The target is Immunity protein 26 from Streptomyces.

Target sequence: MLRKYGNGDVFSIPVTDEKKSIAQVVEKLRGNVLLAVFSELLDVDDSRDVESFELDQPIFLLETMDLRIKDGIWSALGNREVSRNIVPPEYKVWVEPPGEYRIQDIRGNVGVAISAQRASEMKLQKSFSPAVVEAALRGFHGFGPWRPAFDELTF

Starting minibinder sequence: MKTIKEILAEFKKDKEIRRLFRHIAELGFDGELNIYLETNGKFYLVKAIKKGRIIRVYEIKLIASLQ

All structures and binding effects described here are computed rather than measured.

## Step 1: Phe29Arg

The Phe29Arg variant is predicted to bind far more tightly than the starting design. In a binder loop, Phe29 rests against target Gly108 and Gln125. Arginine keeps both contacts, reaches target Gln104 and Ile106, forms a salt bridge with Glu63, and hydrogen-bonds to Gln125 and the Ile106 backbone. The backbone of binder Asp30 also gains a hydrogen bond to Gln125. This patch appears to suit a long side chain that donates hydrogen bonds, as a phenyl ring cannot. The variant becomes the reference, the best design so far, on which further replacements are made.

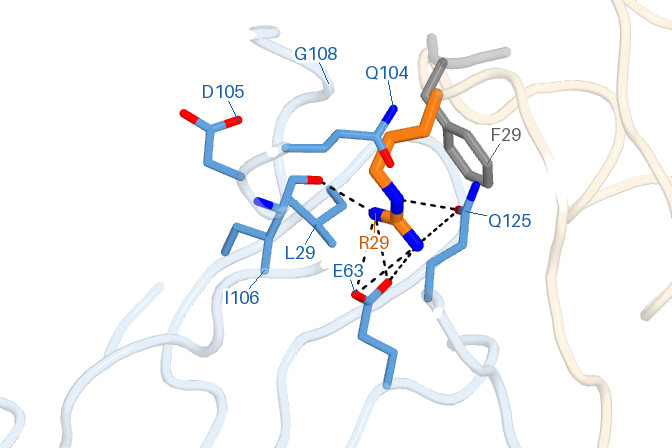
Phe29Arg, with the old side chain in gray, the new one in orange, and target residues including Glu63, Ile106 and Gln125 in blue. The close-ups each come from a single predicted structure, whose polar contacts are dashed; some don't hold up in repeat predictions, and the text doesn't count them.

## Step 2: Gly31Thr

Once Gly31Thr is in the sequence, predicted affinity is much lower. The loop glycine only grazes target Val93 and Gln125. Threonine hydrogen-bonds to target Gln104, but binder Asp30 loses its backbone bond to that residue, and Arg29 no longer packs against target Gln104 or Ile106. The loop probably needs the small size or backbone freedom of glycine, which is retained.

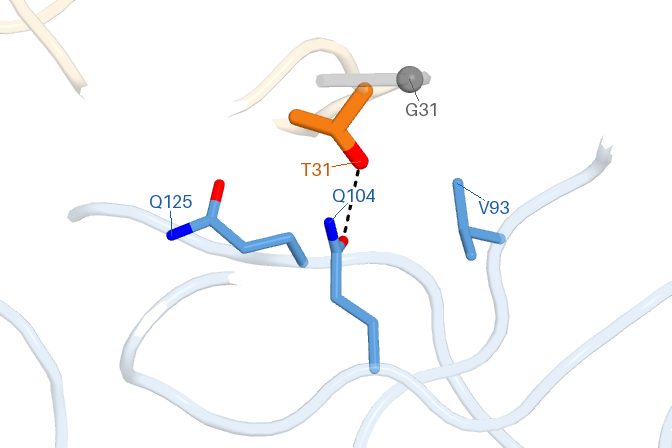
Gly31Thr beside target Val93, Gln104 and Gln125.

## Step 3: Arg29Lys + Leu33Ile

For Arg29Lys + Leu33Ile, the prediction is essentially no effect on binding. Lysine preserves the salt bridge with target Glu63 and the bond to the Ile106 backbone, and meets Arg107 in place of arginine's other partners. On the binder's first strand, Ile33 loses leucine's contact with target Gln125. Another long, positive side chain thus seems acceptable at position 29, though neither replacement is kept.

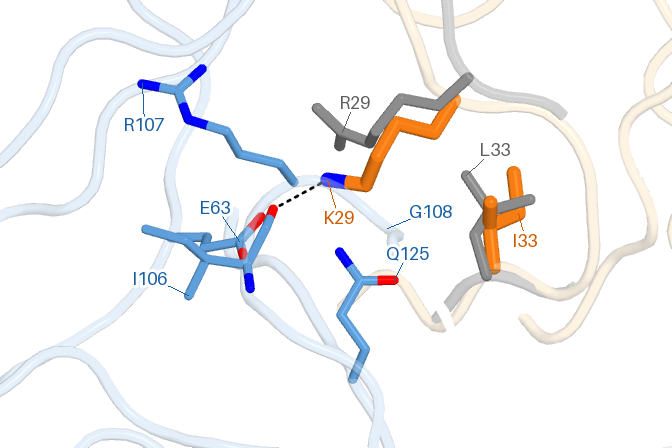
Arg29Lys + Leu33Ile near target Glu63, Ile106, Arg107 and Gln125, with the old binder overlaid on the new pose.

## Step 4: Leu37Phe

Swapped into the reference, Leu37Phe does not appreciably alter predicted binding. Both side chains at this first-strand position only brush target Ser129 and Val132, so the ring adds no real contact. Binder Arg19 loses its packing against target Leu67 at no evident cost, and the reference stands.

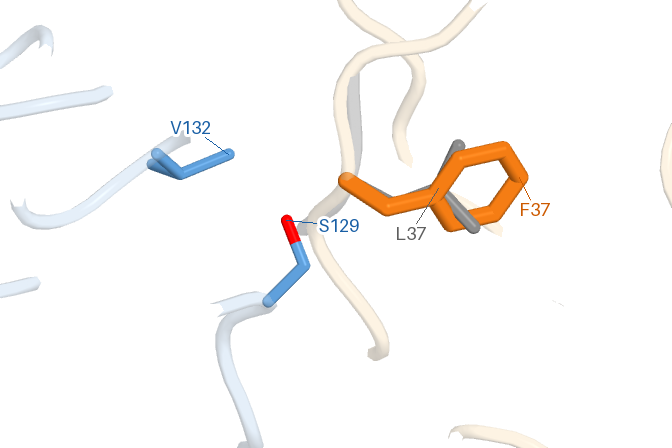
Leu37Phe beside target Ser129 and Val132.

## Step 5: Arg29Trp + Asn34Trp

With Arg29Trp + Asn34Trp, the binder is expected to bind far less tightly. Trp29 gives up arginine's polar network and scarcely reaches target Arg107 and Gln125, while binder Asp30 loses both backbone bonds to the target. On the first strand, Trp34 lies against target Leu124 and Lys126 and keeps the backbone pairing with Ser127, but loses that with Gln125. Either replacement could be responsible, and both are dropped.

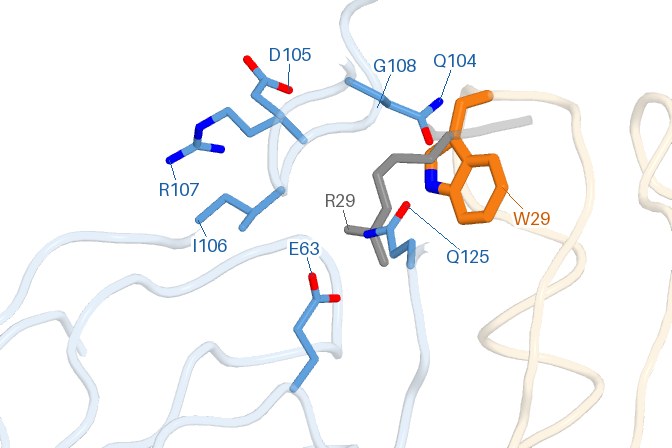
Arg29Trp among target residues including Glu63, Arg107 and Gln125.

## Step 6: Glu16Tyr + Arg29Gln

Modelled affinity after Glu16Tyr + Arg29Gln is about unchanged. On the binder's second helix, Glu16 touches target Met65 and forms a salt bridge with Arg68, whereas tyrosine finds no stable partner. Gln29 leaves arginine's site for target Arg30. Meanwhile, binder His23 and Asn34 gain hydrogen bonds to the target backbone, and binder Ile24 meets Met65. These gains may offset the losses, but the pair is not adopted.

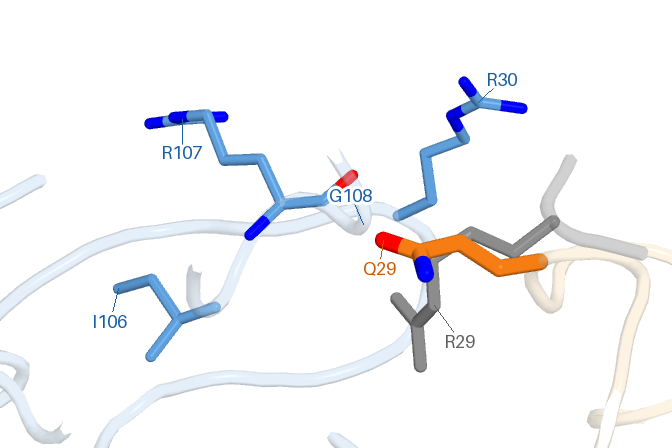
Arg29Gln near target Arg30, Ile106, Arg107 and Gly108, with the old binder overlaid on the new pose.

## Step 7: Arg29Tyr

The Arg29Tyr variant is predicted to bind much less tightly than the reference. Tyrosine contacts only target Gly108 and Gln125, as the original phenylalanine does, and its hydroxyl recovers neither the salt bridge nor the hydrogen bonds. Aromatic packing alone appears a poor substitute, so Arg29 stays.

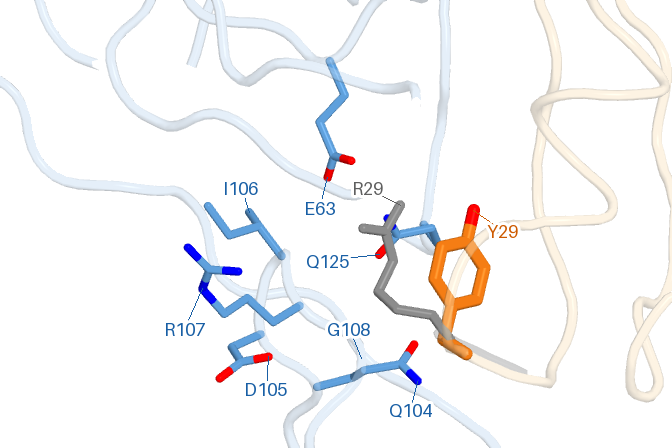
Arg29Tyr among target residues including Glu63, Gly108 and Gln125.

## Step 8: Gly28Asp + Arg29Tyr

Once Gly28Asp + Arg29Tyr is in place, computed affinity roughly matches that of the reference. Tyr29 makes only marginal contact, but Asp28, replacing a loop glycine that hardly meets the target, forms a salt bridge with target Arg30. Binder His23 gains hydrogen bonds to target Asn32 and the Gly31 backbone, and binder Ile24 reaches target Met65. Comparison with step 7 indicates that Gly28Asp compensates for the tyrosine, perhaps by giving the loop another anchor. The reference is unchanged.

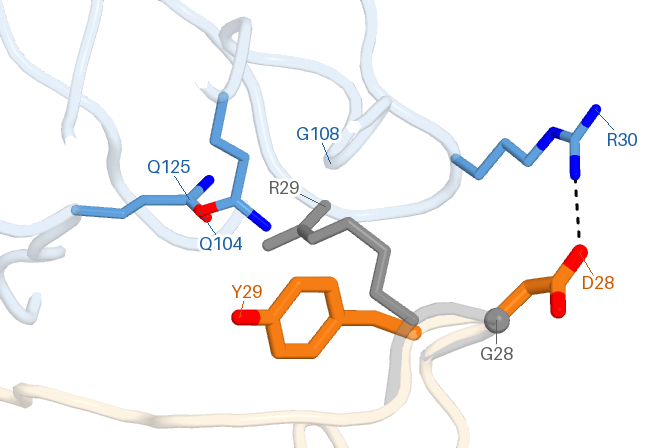
Gly28Asp + Arg29Tyr near target Arg30, Gln104, Gly108 and Gln125, with the old binder overlaid on the new pose.

## Step 9: Leu27Asp + Phe43Ile

For Leu27Asp + Phe43Ile, the prediction is enhanced binding. On the second helix, Leu27 rests on target Asn32, whereas aspartate lies loosely near target Arg30, Gly31 and Lys70, a basic neighborhood that may favor its charge. On the second strand, Ile43 keeps only target Phe150 of phenylalanine's partners, releasing Val132, Ala135 and Arg147.

Binder His23 and Asn34 gain bonds to the backbones of target Gly31 and Gln125, respectively, and Ile24 settles against target Met65. Arg29 loses its salt bridge with target Glu63, which is evidently dispensable here. The contacts do not clearly explain the gain, and neither replacement can be credited alone. Both enter the new reference.

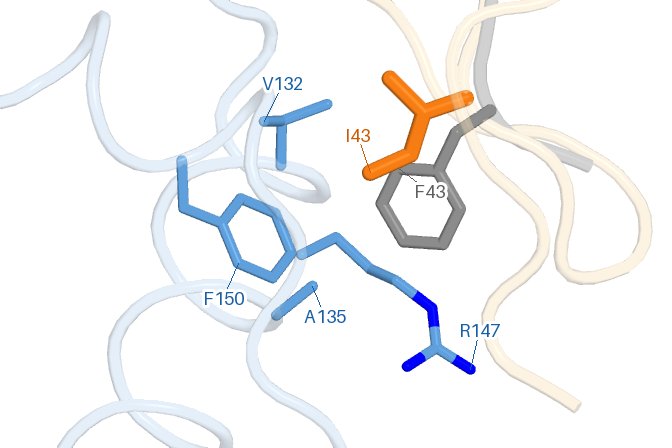
Phe43Ile beside target Val132, Ala135, Arg147 and Phe150.

## Step 10: Asp27Glu + Leu66Pro

Introduced into the new reference, Asp27Glu + Leu66Pro leaves predicted binding much as it is. Glutamate keeps aspartate's charge and its loose contacts. Near the binder's C-terminus, proline gives up leucine's packing against target Pro145 and Phe150 and only skims Arg147, suggesting that this packing contributes little. Neither is carried forward.

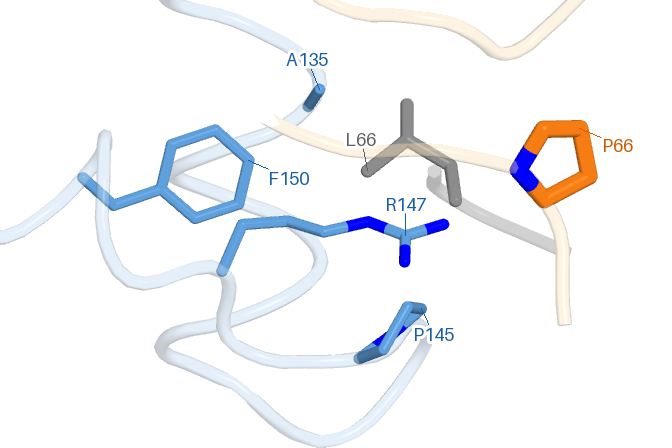
Leu66Pro near target Pro145, Arg147 and Phe150.

## Step 11: Lys47Arg

With Lys47Arg, the binder is expected to bind about as tightly. Both residues at this second-strand position are positive and make only glancing contact with target Leu124, so the interface hardly changes and lysine stays.

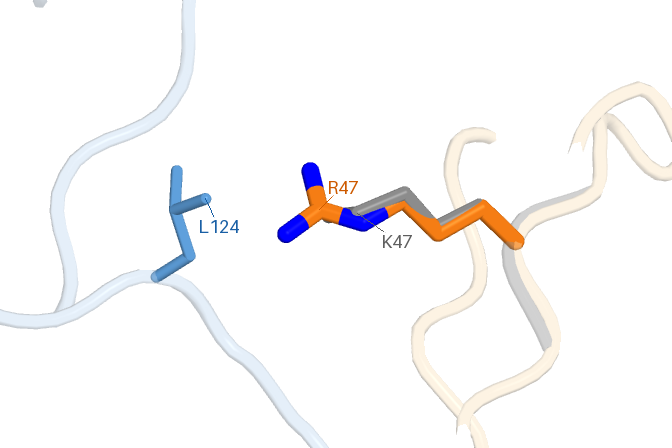
Lys47Arg beside target Leu124.

## Step 12: Ile35Val

Predicted affinity after Ile35Val is essentially unchanged. On the first strand, isoleucine sits at the fringe of target Met65 and Ser127. The smaller valine does pack against Met65, but without discernible benefit, and is not adopted.

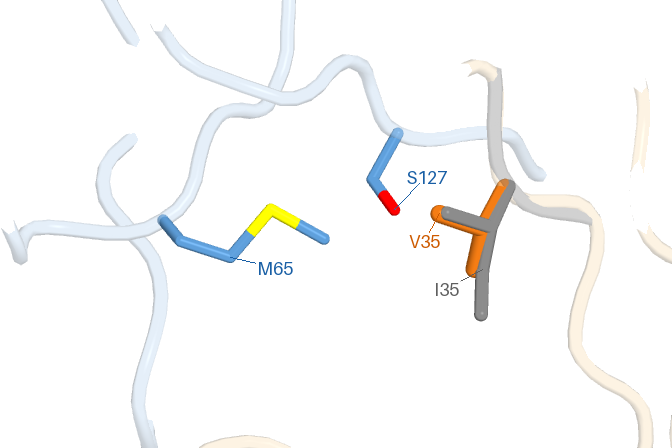
Ile35Val beside target Met65 and Ser127.

## Step 13: Lys47Trp

The Lys47Trp variant is modelled as binding about as tightly as the reference. Tryptophan loses even the faint contact with target Leu124, while binder Arg29 picks up target Arg107. Together with step 11, this suggests that position 47 is peripheral. The reference keeps lysine.

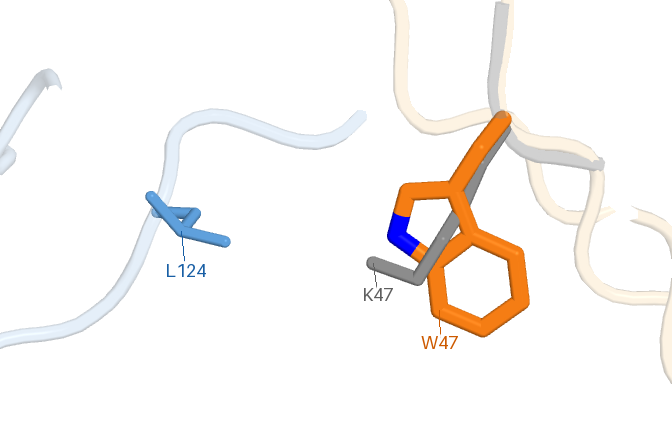
Lys47Trp shown with target Leu124.

## Step 14: Glu16Arg

Once Glu16Arg is in the sequence, computed affinity stays about level. The helix's salt bridge with target Arg68 gives way to two positive charges in close proximity, ordinarily an unfavorable exchange. The bridge may be worth little, as is common where water screens the charges. Glu16 remains.

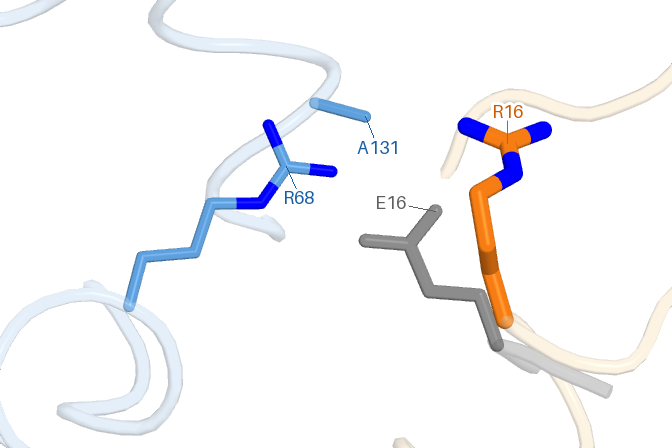
Glu16Arg near target Arg68 and Ala131.

## Step 15: Glu16Ile

For Glu16Ile, the prediction is reduced binding. Isoleucine trades the bridge with target Arg68 for contact with Leu67. Along the same helix, Arg19 loses its salt bridge with target Asp71, Leu20 its contact with target Ser129, and His23 its bond to the target Gly31 backbone, although Arg29 regains target Glu63. Since step 14 removes the Arg68 bridge without penalty, the likelier cause is this wider disturbance, perhaps from a β-branched residue in the helix. The replacement is dropped.

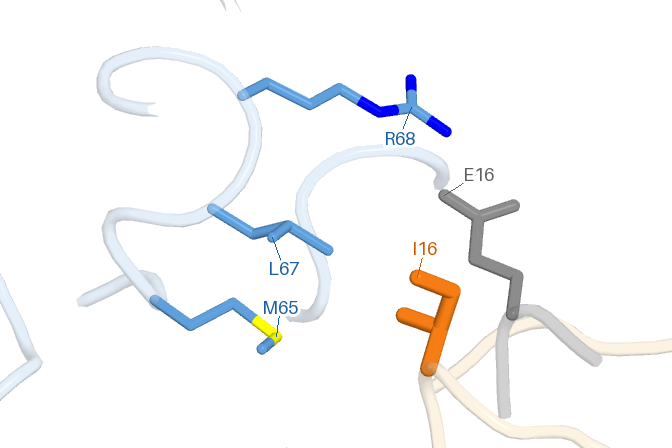
Glu16Ile near target Met65, Leu67 and Arg68.

## Step 16: Asp27Gly + Glu38Asp

Swapped into the reference, Asp27Gly + Glu38Asp impairs predicted binding. Glycine removes the negative charge near target Arg30 and Lys70 and may loosen the helix, where His23 loses its hydrogen bonds to target Gly31 and Asp66 and its contact with Met65. On the first strand, Asp38 rests against target Ala131, which glutamate only grazes, and Arg29 again recovers target Glu63. The two replacements' effects cannot be separated, and neither is kept.

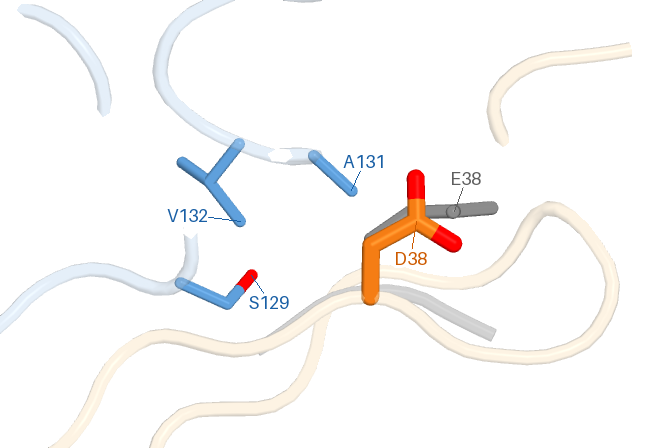
Glu38Asp beside target Ser129, Ala131 and Val132.

## The resulting design and the target's preferences

The best design of the series is that of step 9, carrying Leu27Asp + Phe29Arg + Phe43Ile. It is predicted to bind far more tightly than the starting design, and its interface is modelled with confidence.

Final sequence: MKTIKEILAEFKKDKEIRRLFRHIAEDGRDGELNIYLETNGKIYLVKAIKKGRIIRVYEIKLIASLQ

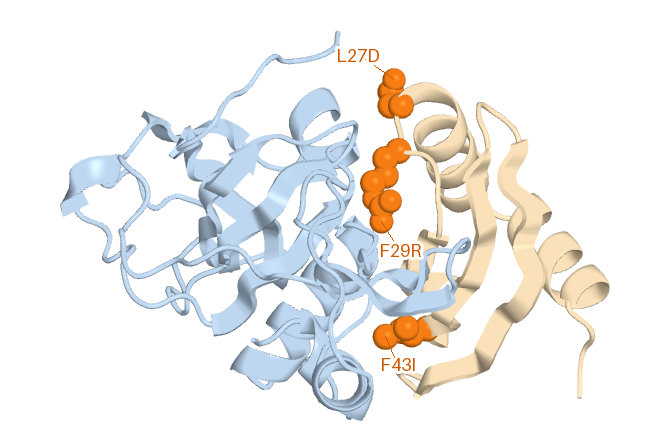
The final complex, with the target in pale blue, the binder in pale orange, and the side chains of Leu27Asp + Phe29Arg + Phe43Ile as orange spheres.

The predictions favor a binder that engages this target through a strand, a helix and the loop between them. On the strand, Asn34 and Tyr36 pair with the backbone of target Ser127 and Ser129, and the tyrosine lies against Lys126, Phe128 and Glu152. On the helix, hydrophobic Leu20 and Ile24 cover target Met65, His23 hydrogen-bonds to target Gly31 and Asp66, and Arg19 pairs with target Asp71. These roles rest on modelled contacts, as none of these positions is varied alone.

The clearest preferences lie in the binder's loop, with glycine at position 31 and a long, positive hydrogen-bond donor at 29, arginine or probably lysine. An acidic residue at 27 together with isoleucine at 43 is also favored, while positions 35, 37 and 47 tolerate the replacements tried. The predictions disfavor threonine at 31, isoleucine at 16, the pairs Asp27Gly + Glu38Asp and Arg29Trp + Asn34Trp, and an aromatic residue at 29 without a compensating anchor such as Asp28.